The starting design was an antibody Fv that sat against its target, the mRNA interferase RelE/StbE from Pseudomonadota, almost entirely through its light chain.

Target: MKTYELKFRKNALKEWNRLDATVRRQLSRKLMERLVEPRVESARLSDMPGCYKIKLVASGYRLIYQVIDGELVVLVIAIGKREADAAYRKAHIRLK

Starting design: VH: EVQLQQSGTVLARPGTSVKMSCKASGYTFTNYYIHWVKQRPGQGLEWIGSIKIKNGNTNYKQKFKGKAKLTAVTSASTAYMEVNSLTNEDSAVYYCTRSPKSTYLEYWGQGTLVTVSA VL: DIQMTQTTSSLSASLGDRVTIGCRASQDVIIYLNWYQQKPDGAVRLLIYYARLLESGVPSRFSGSGSGTHFSLTISNLEQEDIGTYFCHQTLDEEWTFGSGTKLEIK

This is the structural model for those sequences.
């Protein structure tokens, strides 16, 4: 099998559980696509090597994940609203 | 070709123990987990637990803690499960199955039938 | 434990039919949902993982859908070899659980 394994950091899973069902379903669909091809150049975060984002335009949510090629893992780091780059700041802190 | 060859049918008495085997071939044994799944007649599948072959760490479903013991011999590419204090409720087919890190059970052995009767 | 419910315990269908088997989780399992087929002789194989990804070697007439708490397995153009029992399986937490199974028979 050549699909990446999906994993969540503990605090990212807590953020997931606070989302409403519609947002969860939208993120799940996009995560599925990223498990097959996780490195999407247009979604790359330049300040955070190996990290990418998923954006939900209508709801304003962003999900940040890290690609770990050696272990074939997509690791969800943070989920948050676009306001004040909440997901980006959370991911940056959690990776340090 | 990935294969999991399980040991043969066991007829056992109540109160005894059984140890069954699962011999792996066609892949690097130490890179995977081995899981065990129970199926009683007329019932569905029930996960028992897993062993991470690389380091021998085990994880058990709570109801099987103390009831099942998972081990492996890496030089023989073989995983084992021992079920103790057998009762009629332990009469079942037991499957071993392989997973990569923790997410799905991609290859299954043929099953070992255990029958416990007085 | 996360309960996995397959409310249909058995169903009969004709060759060529489209069959849908449902599975519900008692709590959100994201996409950590797999489908297995058990043949009448007891052989088990993985069909679908991560809710909808097709396992290598499984015919494309099998498909999975859903996320969160509601999932389904669809078999299009039913064939004789599809006789068996179908189980859903969640792997979100360390207390893995299966659905009770749905037995599929061909008329």
């Amino acid at each position: 099998m050549k699909t990446y394994e999906l994993k969540f950091r503990k605090n990212a899973l807590k953020e997931w559980n606070r989302l409403d069902a519609t947002v969860r379903r939208q993120l799940s669909r996009k995560l599925m696509e990223r498990l097959v091809e996780p490195r999407v150049e247009s979604a790359r975060l330049s300040d955070m090597p190996g990290c990418y984002k998923i954006k939900l335009v209508a709801s304003g949510y962003r999900l940040i994940y890290q690609v770990i090629d050696g272990e074939l893992v997509v690791l969800v780091i943070a989920i948050g609203k676009r306001e004040a780059d909440a997901a980006y700041r959370k991911a940056h802190i959690r990776l340090k | 070709e990935v294969q999991l060859q399980q040991s043969g049918t066991v007829l056992a008495r109540p109160g005894t123990s059984v140890k069954m085997s699962c011999k792996a071939s066609g892949y690097t044994f130490t890179n995977y987990y081995i899981h065990w799944v129970k199926q009683r007649p007329g019932q569905g599948l029930e996960w028992i637990g897993s062993i991470k072959i690389k380091n021998g760490n085990t994880n058990y479903k709570q109801k099987f803690k103390g009831k099942a013991k998972l081990t492996a011999v890496t030089s023989a590419s073989t995983a084992y499960m021992e079920v103790n204090s057998l009762t009629n409720e332990d009469s079942a087919v037991y499957y071993c199955t392989r997973s990569p890190k923790s997410t799905y059970l991609e290859y299954w052995g043929q099953g070992t039938l255990v029958t416990v009767s007085a | 434990d996360i309960q996995m419910t397959q409310t249909t315990s058995s169903l009969s269908a004709s060759l060529g039919d489209r069959v849908t088997i449902g599975c519900r989780a008692s709590q959100d399992v994201i996409i950590y949902l797999n489908w297995y087929q058990q043949k009448p002789d007891g052989a088990v194989r993985l069909l679908i993982y991560y809710a909808r990804l097709l396992e290598s070697g499984v015919p494309s007439r099998f498909s999975g859908s859903g996320s969160g708490t509601h999932f389904s397995l669809t078999i299009s153009n039913l064939e004789q070899e599809d006789i068996g029992t179908y189980f859903c399986h969640q792997t979100l937490d360390e207390e893995w659980t299966f659905g009770s199974g749905t037995k599929l028979e061909i008329k």

All structures were computed, and the effect of each mutation was inferred from the modelled interface rather than measured. Numbering is sequential along each chain; binder residues are marked VH or VL, and all others belong to the target.

In CDR-L1, VL Asp28, Ile30, Ile31 and Tyr32 spanned a strand carrying target Leu6 and Phe8 and the helical surface beside it. VL Tyr49 of the framework and VL Tyr50, Arg52 and Leu53 of CDR-L2 covered target Thr3, Leu6, Met32, Leu35 and Val36. The heavy chain reached the target through CDR-H3. Each variant was made from the best design so far, called the reference.

The first variant combined VH Glu106→Leu with VL Asp28→Glu/Tyr50→Glu. VH Glu106 had no steady contact, whereas VL Asp28 hydrogen-bonded to target Trp16 and formed a salt bridge with Arg24. VL Tyr50 lay against target Leu6 and Leu35 and hydrogen-bonded to the Leu6 backbone. Against the reference, the variant lost heavily on predicted affinity. No reliable pose emerged. A carboxylate among leucines was a plausible cause, although the mutations could not be separated.

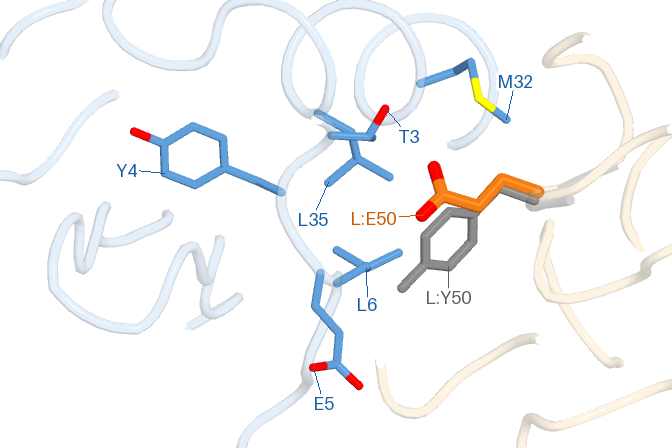
VL Tyr50→Glu laid onto the earlier pose near target Leu6 and Leu35, with the old side chain gray, the new one orange and target residues blue. Here and below, any dashes link polar atoms that lie close in one sampled model; a bond that most other predictions lack is treated as absent in the text.

VH Lys101→Asn replaced a CDR-H3 residue that hydrogen-bonded to the backbone of target Glu71. Predicted affinity improved, and the variant became the reference. The asparagine rested against target Glu5 instead. The lysine's bond was therefore dispensable, and a shorter, neutral side chain may have fitted more easily beside the strand.

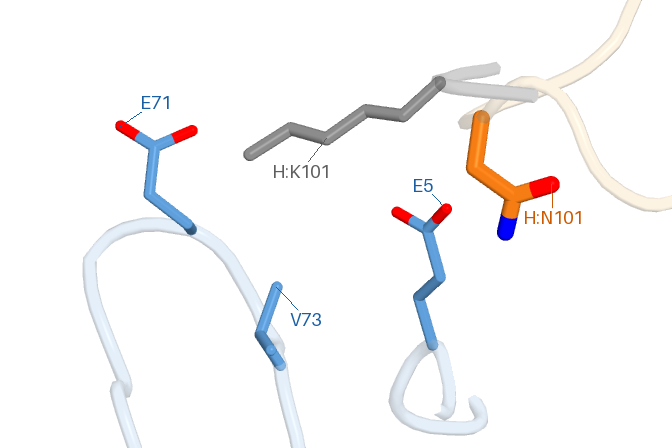
VH Lys101→Asn with target Glu5, Glu71 and Val73.

Next came VH Ser102→Arg with VL Leu92→Phe/Asp93→Ser. VH Ser102 only grazed target Glu5, and neither CDR-L3 residue had a steady contact. Predicted binding moved upward, and all three mutations were kept. VL Phe92 now reached target Leu13, while VL Ser93 stayed clear and VH Arg102 merely brushed Glu5. VH Thr103 exchanged its hydrogen bond to target Glu5 for packing. The aromatic ring's added hydrophobic contact offered a likely explanation, though it was not tested alone.

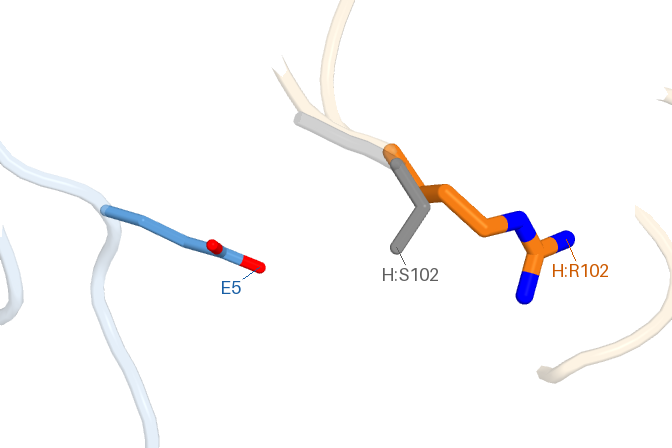
VH Ser102→Arg beside target Glu5.

VH Asn57→Lys was then paired with VL Ile30→Val/Glu94→Asp. Of the original residues, only VL Ile30 engaged the target, nestling against Phe8 and Trp16. Expected affinity was sharply down. The complex could not be modelled with confidence. Suspicion fell on the valine, which offered these aromatic rings one carbon fewer.

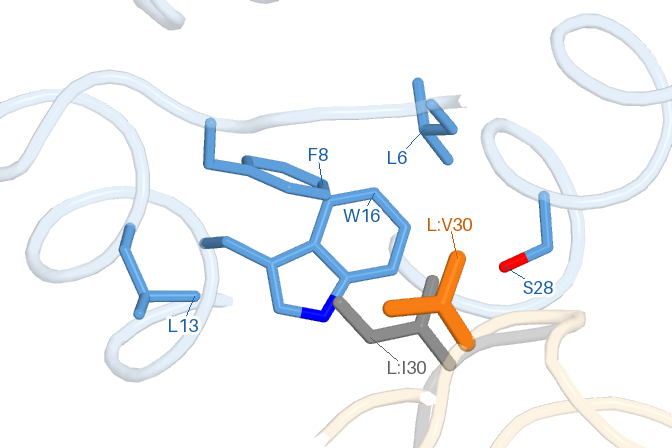
VL Ile30→Val near target Phe8, Leu13 and Trp16.

Another variant joined VH Asn101→Ile to VL Ile30→Val/Tyr49→Phe. VH Asn101 had touched target Glu5, VL Ile30 the aromatic pair, and VL Tyr49 had both packed against and hydrogen-bonded to target Thr3. Introduced together, the mutations severely compromised predicted affinity. Again no dependable pose was found. The shorter valine, the missing tyrosine hydroxyl and a hydrophobic residue beside a glutamate could each have contributed.

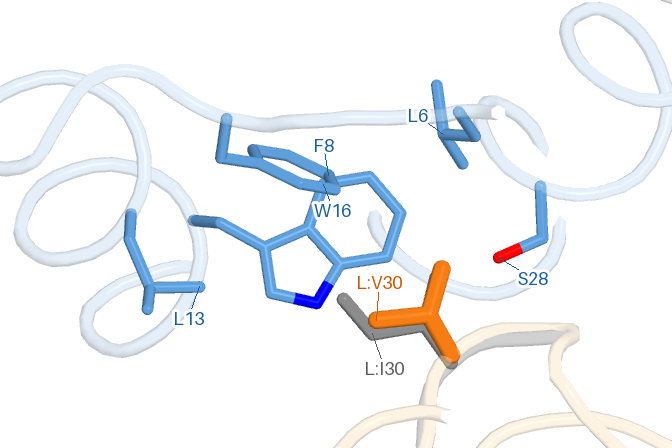
VL Ile30→Val with target Leu6, Phe8 and Trp16.

VH Arg102→Gln with VL Tyr50→Glu/Phe92→Tyr altered a marginal contact with target Glu5, the tyrosine covering target Thr3, Leu6 and Leu35, and the ring on target Leu13. This variant lost to the reference by a wide margin in predicted affinity. The binder adopted a different pose, in which VL Glu50 hydrogen-bonded to target Trp16 and paired with Arg24. VH Gln102 skimmed target Ala21 and Arg25, and VL Tyr92 skimmed Arg25 and Arg29. The glutamate had found polar partners, but these apparently could not replace the original packing.

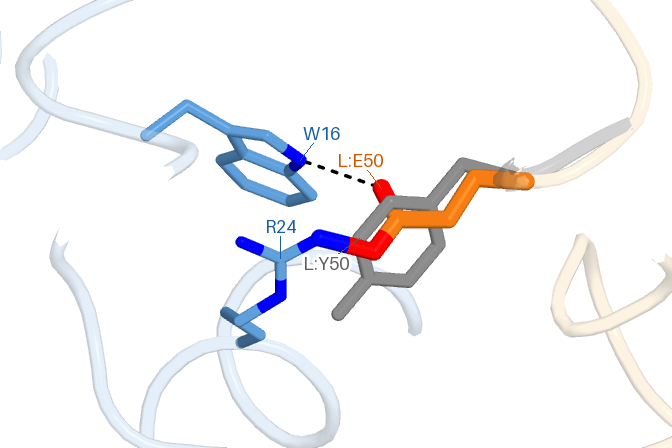
VL Tyr50→Glu with target Trp16 and Arg24, the old binder laid onto the new pose.

VL Asp28→Gly/Tyr49→Phe/Tyr50→Glu changed the residues that bonded to target Trp16 and Arg24, to Thr3, and to the Leu6 backbone, respectively. Predicted affinity worsened greatly. The model gave no trustworthy placement, perhaps because polar anchors at both ends of the site had been disturbed at once.

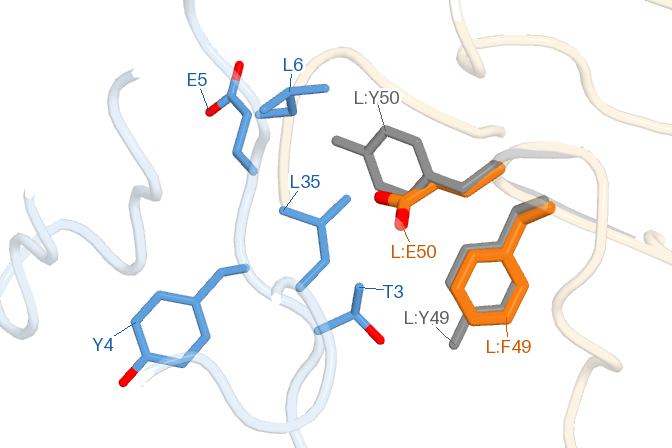
VL Tyr49→Phe/Tyr50→Glu laid onto the earlier pose near target Thr3, Leu6 and Leu35.

VL Ile31→Val/Arg52→Tyr/Leu53→Phe involved three residues surrounding target Met32. VL Ile31 also touched target Leu6 and Ser28, VL Arg52 lay near the like-charged target Arg29, and VL Leu53 met target Val36. Computed binding turned steeply downward. All three replacements still touched Met32, and VL Phe53 kept Val36 and added Thr3, but VL Val31 lost Leu6 and Ser28. Also gone were the VL Tyr49 hydrogen bond and VL Tyr50 packing at target Thr3, and the VH Thr103 contact with target Glu5. The valine may have underfilled its space while the new rings displaced their neighbours.

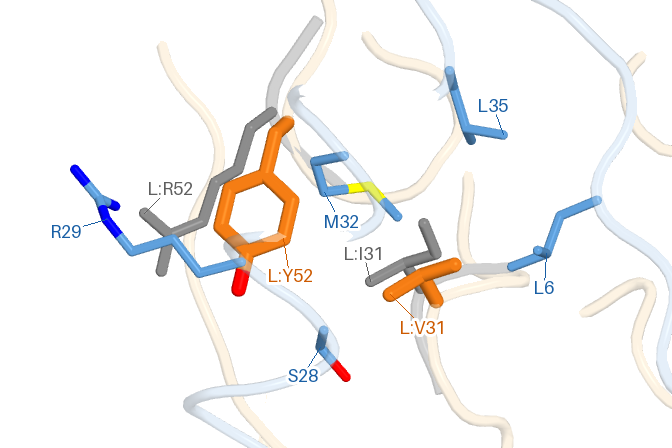
VL Ile31→Val/Arg52→Tyr with target Leu6, Ser28, Arg29 and Met32.

In VL Ile31→Leu/Tyr50→His/Phe92→Tyr, two of the replaced residues had flanked target Leu6 and the third had contacted target Leu13. Expected affinity was far down. No convincing pose remained to examine. Leucine branches differently from isoleucine, and both new rings were more polar than the old, so even these conservative exchanges may have spoiled the hydrophobic fit.

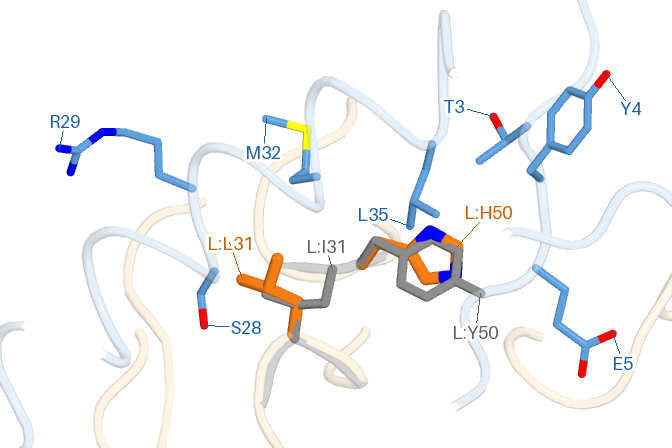
VL Ile31→Leu/Tyr50→His laid onto the earlier pose near target Thr3, Ser28, Met32 and Leu35.

VL Ile30→Val was then made alone, at the contact with target Phe8 and Trp16. Introduced into the binder, it badly compromised predicted affinity. The pose became uncertain, suggesting that the full length of isoleucine was needed against these rings. This mutation could by itself have explained the two earlier losses that included it, leaving its companions unjudged.

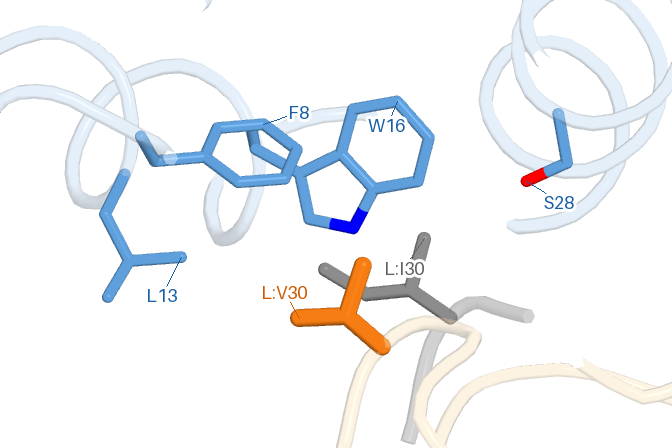
VL Ile30→Val beside target Phe8, Leu13, Trp16 and Ser28.

VH Tyr32→Arg/Thr103→Tyr was combined with VL Asp28→Ile. VH Tyr32 had no steady contact, VH Thr103 leaned on target Glu5, and VL Asp28 held target Trp16 and Arg24. The variant fell far behind the reference on predicted affinity. It yielded no reliable complex. Isoleucine could make neither of the aspartate's polar interactions, and the bulky tyrosine may have crowded the strand.

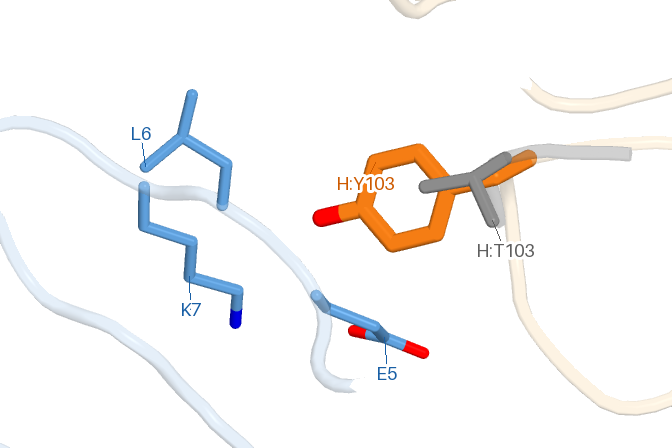
VH Thr103→Tyr near target Glu5, Leu6 and Lys7.

VL Asp28→Pro/Tyr32→Met/Tyr50→Phe replaced the same aspartate and both tyrosines that packed on target Leu6 and hydrogen-bonded to its backbone. Modelled affinity worsened substantially. The binder could not be placed with confidence. All three replacements were nonpolar, which suggested that hydrophobic contact without the accompanying polar bonds was insufficient.

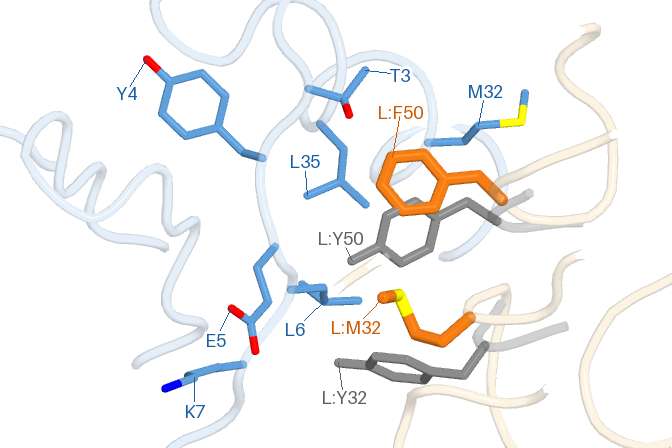
VL Tyr32→Met/Tyr50→Phe with target Thr3, Leu6 and Leu35.

VH Asn31→Asp/Thr103→Ser was introduced with VL Arg52→Ala. VH Asn31 had no steady contact, VH Thr103 packed against target Glu5, and VL Arg52 touched target Met32 while lying close to Arg29. Predicted binding shifted upward, and this variant became the reference. VL Ala52 kept the Met32 contact without the positive charge, VH Ser103 only grazed Glu5, and VH Asp31 remained unengaged. Relief of repulsion from target Arg29 was the likeliest reason, although no variant isolated it.

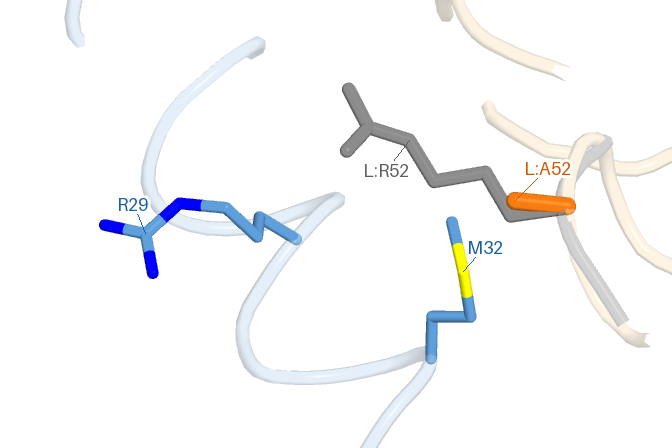
VL Arg52→Ala with target Arg29 and Met32.

VH Asn101→Asp with VL Ile30→Lys/Phe92→Tyr changed the residues facing target Glu5, the Phe8 and Trp16 pair, and Leu13, respectively. Expected affinity was markedly down. No credible pose was obtained. In the earlier arrangement, the aspartate would have faced a like charge and the lysine a hydrophobic patch, and either might have been costly.

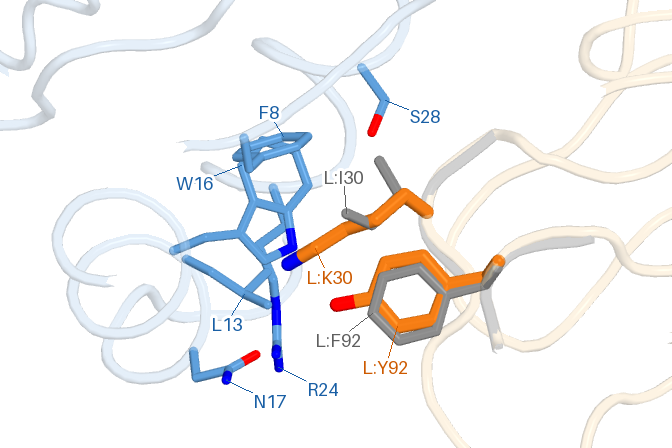
VL Ile30→Lys/Phe92→Tyr laid onto the earlier pose near target Phe8, Leu13 and Trp16.

VH Asn55→Asp/Pro100→Leu, at two positions without steady contacts, accompanied VL Ile30→Val at the aromatic pair. Together they gave a severely compromised predicted affinity. This time a pose held, with the new VH residues still unengaged. VL Val30 touched both target Phe8 and Trp16, but VL Asp28 lost its hydrogen bond to Trp16. A slightly altered seating of CDR-L1 may have been responsible.

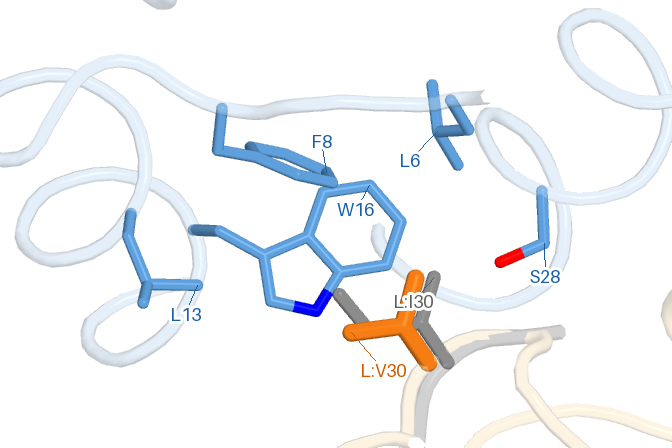
VL Ile30→Val against target Leu6, Phe8 and Trp16.

VH Asn57→Lys with VL Ile30→Val/Glu55→Gln likewise changed two residues lacking steady contacts and the isoleucine on target Phe8 and Trp16. Against the reference, the variant lost heavily on computed affinity. Neither VH Lys57 nor VL Gln55 engaged the target. The valine again kept both aromatic contacts while the bond from VL Asp28 to target Trp16 disappeared. This recurrence with different companions suggested that isoleucine helped to position its neighbour as well as filling space.

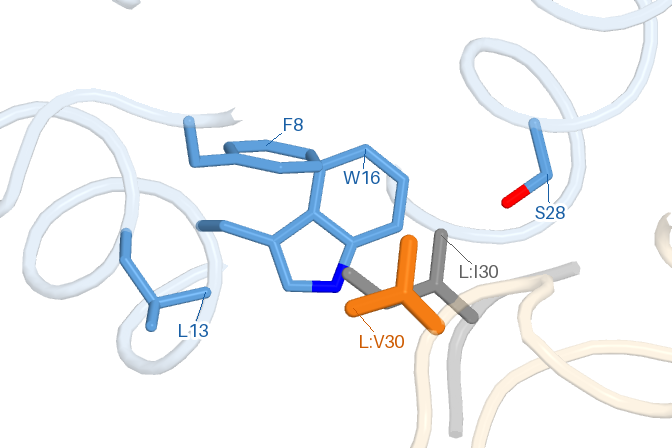
VL Ile30→Val near target Phe8, Trp16 and Ser28.

The best design overall carried VH Asn31→Asp/Lys101→Asn/Ser102→Arg/Thr103→Ser and VL Arg52→Ala/Leu92→Phe/Asp93→Ser. Its interface was modelled with confidence, and its predicted affinity was far better than that of the starting design.

Final design: VH: EVQLQQSGTVLARPGTSVKMSCKASGYTFTDYYIHWVKQRPGQGLEWIGSIKIKNGNTNYKQKFKGKAKLTAVTSASTAYMEVNSLTNEDSAVYYCTRSPNRSYLEYWGQGTLVTVSA VL: DIQMTQTTSSLSASLGDRVTIGCRASQDVIIYLNWYQQKPDGAVRLLIYYAALLESGVPSRFSGSGSGTHFSLTISNLEQEDIGTYFCHQTFSEEWTFGSGTKLEIK

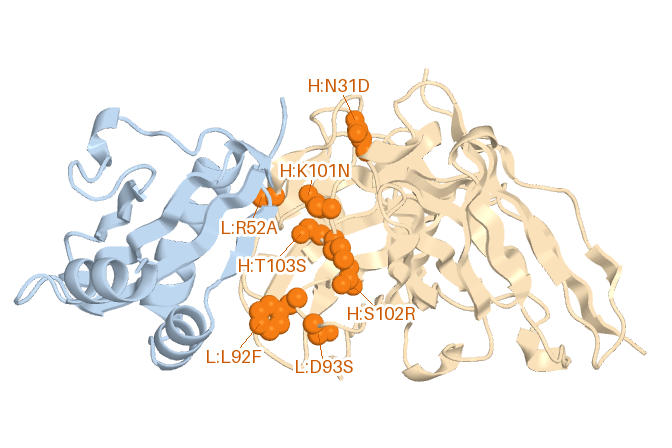
The whole final complex, with the target pale blue, the binder pale orange and side chains that differ from the start as orange spheres.

The predictions favored a light chain that covered the target's hydrophobic surface closely and pinned it with polar bonds. The clearest requirement was isoleucine at VL 30, against target Phe8 and Trp16. Evidence from combined mutations supported keeping VL Asp28 for target Trp16 and Arg24, VL Ile31 and Leu53 around target Met32, and tyrosines at VL 32, 49 and 50 for target Thr3 and the Leu6 backbone. At the margins, asparagine was preferred to lysine at VH 101, and the improved combinations included phenylalanine at VL 92, on target Leu13, and a small, uncharged residue at VL 52, near target Arg29. The changes to avoid, on these predictions, were shortening the central isoleucines, placing charge on the hydrophobic patches, and removing the groups that bonded to target Thr3, Leu6, Trp16 and Arg24.